# Mutations in a minibinder against a DUF1257 protein

The target is a DUF1257 domain-containing protein from Thermodesulfobacteriota.

Target sequence: MSHVSHIQLKIYDLSAIKRACSRMGFRFMENQKTYIWYGKLVEPEKYPLPPGITEEELGHCDHAIQIPNARYEIGIIKRNGSYMLLCDFWDSKLKRAIGENGGLLKQAYGVEVIKEAVRKKRYSYNEKQVNSGIELTITL

Starting binder: MIRIFVDDKGLFRKLLAEVMKALARANEEGVRIRVESKDLTYLLAPLGNGRVRVRAYPTKDARRN

All structures here are computed, and every effect on binding is a prediction drawn from them rather than a measurement.

## L11D

Replacing the binder's loop residue Leu11 with aspartate gives a predicted gain. Leucine rests against target Lys10, whereas aspartate lies against target Tyr12 and hydrogen-bonds to it. Binder Arg13 also gains a hydrogen bond to Tyr12, so a small polar group probably suits this target loop better than a hydrocarbon. The mutant becomes the parent, the design on which further mutations are made and judged.

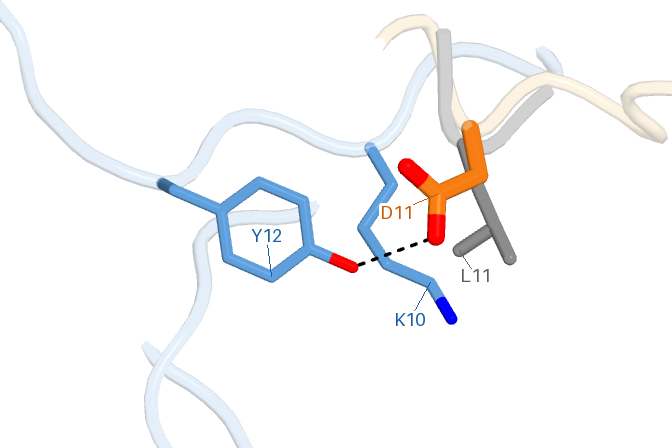
L11D beside target Lys10 and Tyr12, with the old side chain in gray, the new one in orange and target residues in blue. Each close-up shows one of several predicted models, with close polar atoms joined by dashes; only those that persist from model to model count as bonds in the text.

## D61T

Computed binding goes down with D61T, in the binder's second helix. Asp61 hydrogen-bonds to target Ser132, while threonine finds no lasting partner. Its hydroxyl may lack the reach of the carboxylate, and Asp61 stays.

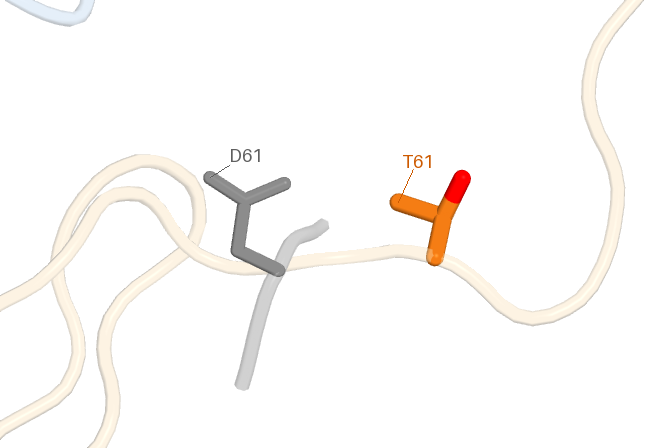
D61T, with the old binder laid onto the new pose and no target residue near enough to draw.

## V19Y

The V19Y mutant, altered in the first helix, is expected to be a weaker binder. Both side chains meet target Ile114, but with tyrosine present, binder Met20 loses target Val118. The larger ring may disturb the fit between the helices without finding a new partner.

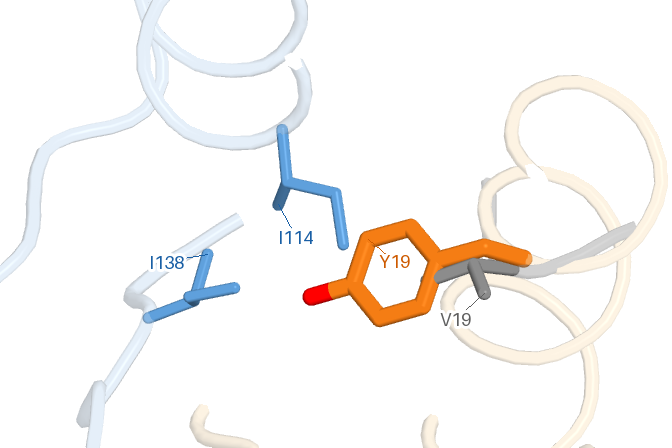
V19Y with target Ile114 and Ile138.

## D11Y

Changing the binder's Asp11 to tyrosine is predicted to be harmful. Both the packing and the hydrogen bond shift from target Tyr12 to Lys10. Leucine also lies against Lys10 and also fares worse than aspartate, which suggests that engaging Tyr12, or carrying a negative charge here, is what matters. The parent keeps Asp11.

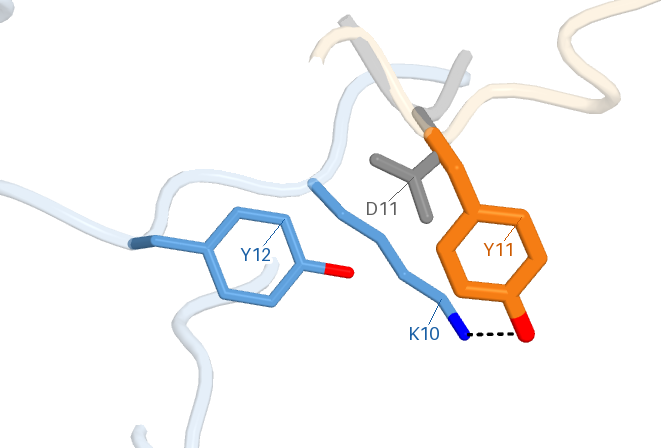
D11Y with target Lys10 and Tyr12.

## L47D

L47D, in the binder's third strand, brings a large predicted loss. Leucine only grazes target Thr137, and aspartate has no stable target contact. Elsewhere, binder Met20 and Arg55 lose target Val118 and Val130, respectively, and binder Asp61 loses its hydrogen bond to target Ser132. Such scattered effects suggest that Leu47 supports the binder's own fold, a role poorly suited to a charged residue with little preference for strands.

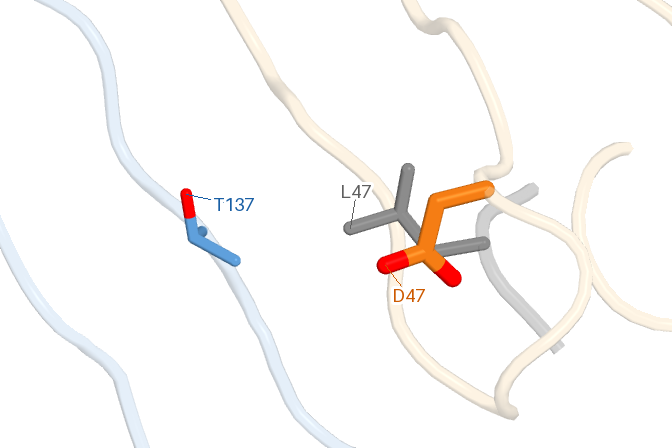
L47D near target Thr137.

## L40R

With L40R, also in the third strand, computed binding goes down sharply. Leucine sits against Lys106 and Gln107 of the target helix, while arginine merely brushes these and target Leu9. Binder Phe12 and Asp39 also lose their packing with target Tyr109 and Lys106, respectively. A long, positive side chain probably fits badly so near a lysine.

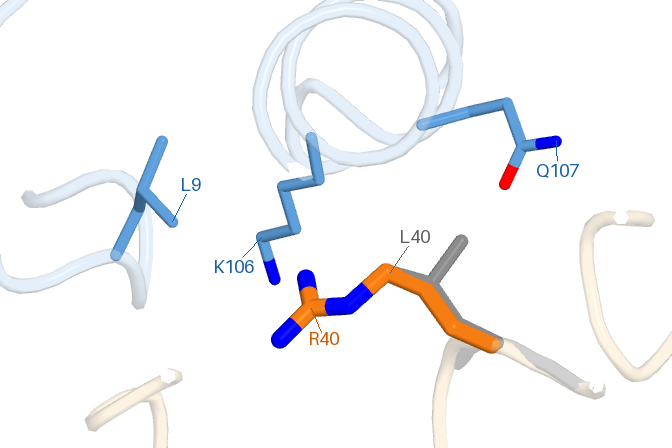
L40R among target Leu9, Lys106 and Gln107.

## K9D

The charge reversal K9D, in a binder loop, is predicted to be harmless. A glancing contact with target Gln8 gives way to a backbone hydrogen bond, without a net benefit. Side-chain charge seems to matter little here, and the parent retains Lys9.

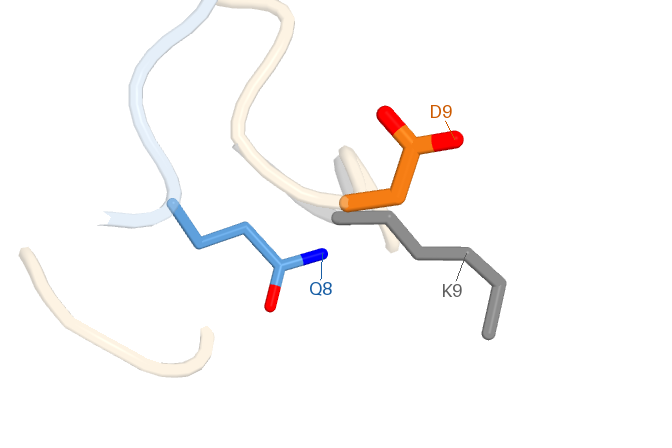
K9D beside target Gln8.

## R53D

R53D, in the fourth strand, makes the design far less likely to bind, by the model. Arg53 lies against target Glu135. Aspartate keeps that contact but brings two negative charges close together, and their repulsion is a plausible cause of the loss.

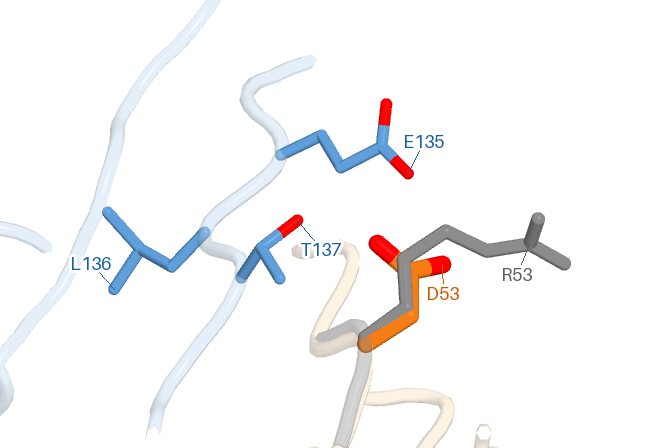
R53D opposite target Glu135, Leu136 and Thr137.

## G10A

Computed binding holds about level with the loop mutation G10A. Alanine preserves the backbone hydrogen bond to target Lys10 and adds a contact with target Gln8. There appears to be room for a methyl group but little reward for it, so Gly10 remains.

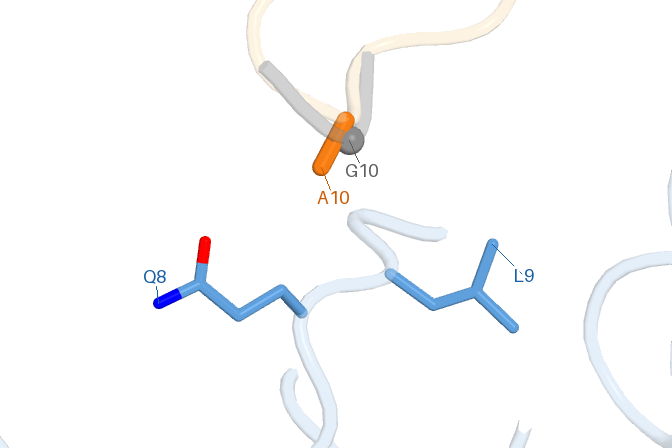
G10A with target Gln8 and Leu9.

## A24G

In the binder's first helix, A24G yields neither a predicted gain nor a loss. Alanine and glycine each make only marginal contact with target Leu140, suggesting that the methyl group adds little to the interface. The mutation is not carried forward.

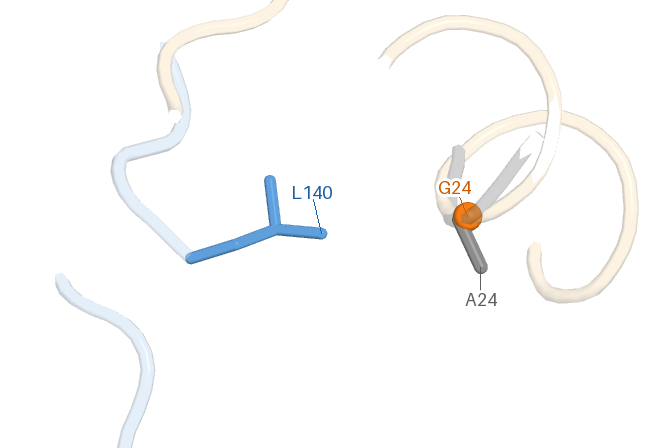
A24G near target Leu140.

## G50N

The G50N mutant is expected to bind about as well as the parent. This loop position hydrogen-bonds to target Leu140 through the two backbones, which asparagine can do as well as glycine. The parent is unchanged.

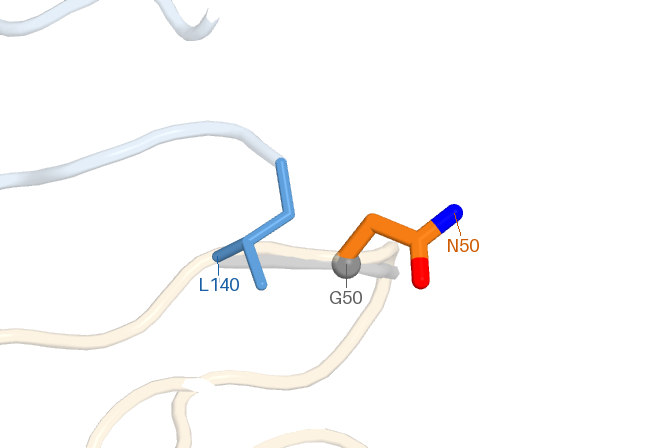
G50N beside target Leu140.

## R53M

A predicted loss follows when methionine replaces the binder's Arg53. Methionine still lies against target Glu135, although binder Arg55 stops packing there. The order at this strand position, with positive ahead of neutral and negative far behind, suggests that charge complementarity with Glu135 counts for more than contact alone.

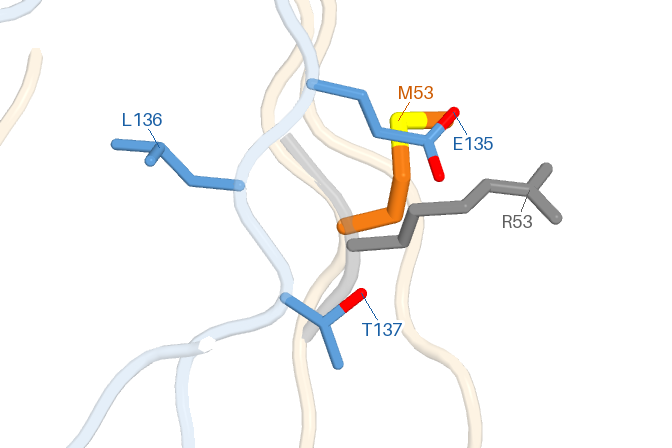
R53M opposite target Glu135, Leu136 and Thr137.

## L47F

L47F is predicted to be harmful, though less so than L47D. Like leucine, phenylalanine hardly reaches target Thr137, so its direct contacts do not explain the result. The binder's third strand may need both the hydrophobicity and the shape of leucine.

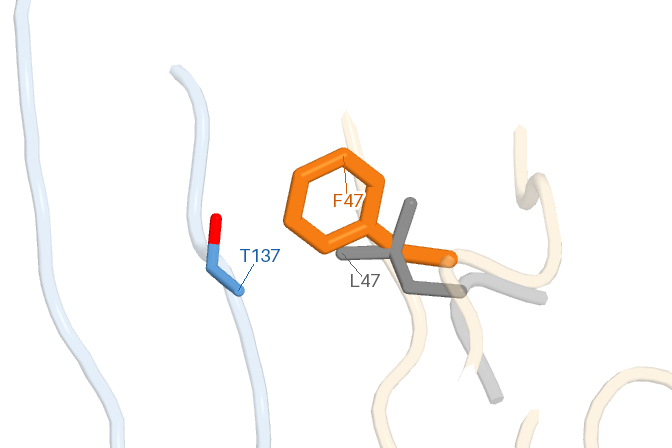
L47F near target Thr137.

## R51M

R51M, in the fourth strand, leaves computed binding essentially unchanged. Arginine and methionine both rest on target Thr139, a contact that probably relies on the aliphatic part of the side chain rather than its charge. Arg51 stays in the parent.

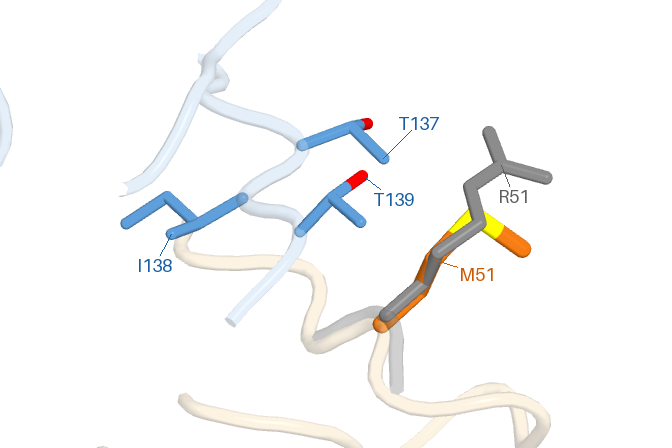
R51M with target Thr137, Ile138 and Thr139.

## L16H

Computed binding goes up with L16H, in the binder's first helix. Leucine contacts target Val113, Ile114 and Ala117; histidine keeps the first two and trades Ala117 for Gly110. Binder Phe12 meanwhile leaves target Gly110 and Val113 for Leu9 and Lys106, and binder Asp11 adds a contact with target Lys10. The flat imidazole ring may fit the space that glycine leaves on the target helix, letting Phe12 settle nearby. This mutant, L11D+L16H, becomes the parent.

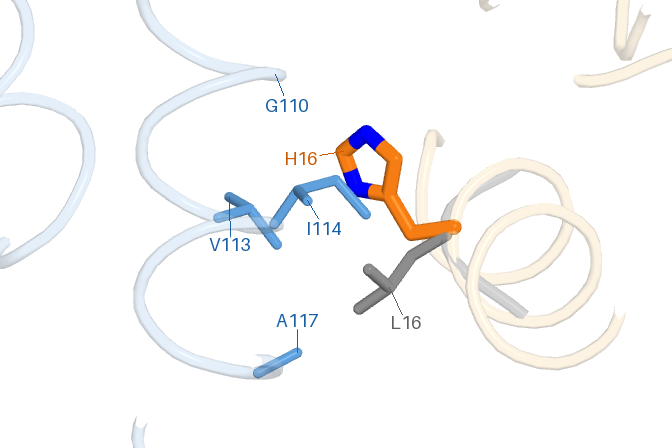
L16H against target Gly110, Val113, Ile114 and Ala117.

## R51K

On the new parent, R51K is predicted to be harmless. Lysine lies against target Thr139 just as arginine does, again suggesting that several long, flexible side chains can serve at this strand position. The mutation is not kept.

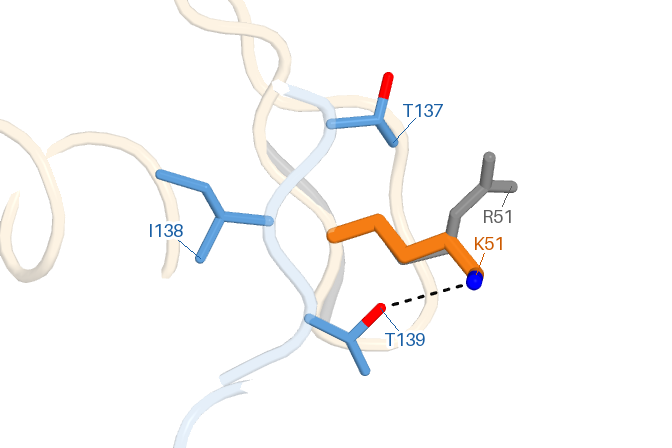
R51K with target Thr137, Ile138 and Thr139.

## L40Y

The L40Y mutant is expected to be a much weaker binder. In this parent Leu40 contacts target Gln107. Tyrosine reaches target Lys106 as well, but binder Asp39 loses its packing against that lysine. Arginine at position 40 costs the same contact, so excess bulk may be the fault they share.

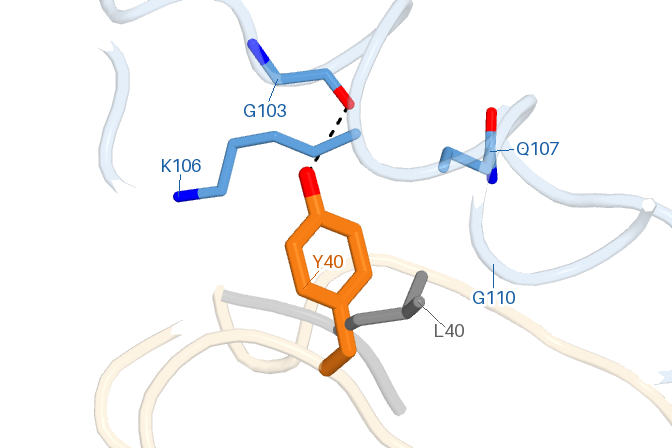
L40Y among target Gly103, Lys106, Gln107 and Gly110.

## The resulting design

The best design overall is L11D+L16H, with a large predicted gain over the starting binder.

Final binder: MIRIFVDDKGDFRKLHAEVMKALARANEEGVRIRVESKDLTYLLAPLGNGRVRVRAYPTKDARRN

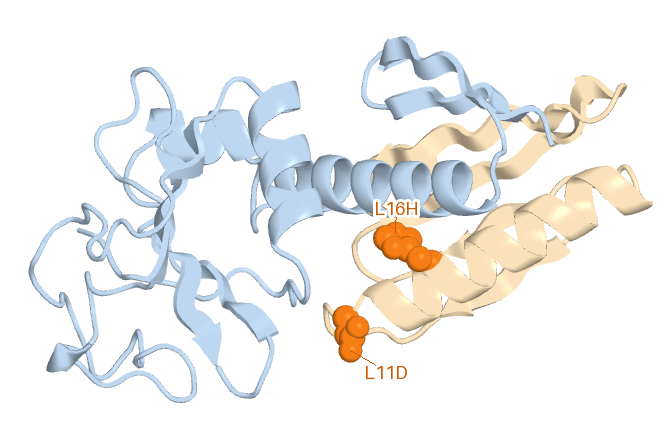
The whole final complex, with the target in pale blue, the binder in pale orange and the side chains changed by L11D+L16H as orange spheres.

## What the predictions favor

The favored binder pairs its fourth strand and the preceding loop with the target's C-terminal segment. Binder Gly50, Val52, Val54 and Ala56 form backbone hydrogen bonds with target Leu140, Ile138, Leu136 and Ile134, respectively. Near target Glu135 the predictions prefer positive charge, supplied by binder Arg53 alongside the salt bridge from Arg55. Beyond the strand, they prefer aspartate to threonine at binder position 61, where it hydrogen-bonds to target Ser132.

Against the target helix, the modelled interface rests on binder Phe12, His16, Val19, Met20, Leu40 and Tyr42, with Asp39 forming a salt bridge to target Lys106. Among the variants compared, histidine is favored at 16, compact valine at 19 and leucine at 40. At the target's N-terminal loop, the preference is for aspartate at binder position 11, hydrogen-bonded to target Tyr12.

Binder positions 9, 10, 24, 50 and 51 tolerate the substitutions tried. The predictions argue against bulkier side chains at 19 and 40, leucine or tyrosine at 11, and a neutral or especially an acidic residue at 53. They also favor keeping the binder's Leu47, even though it scarcely meets the target.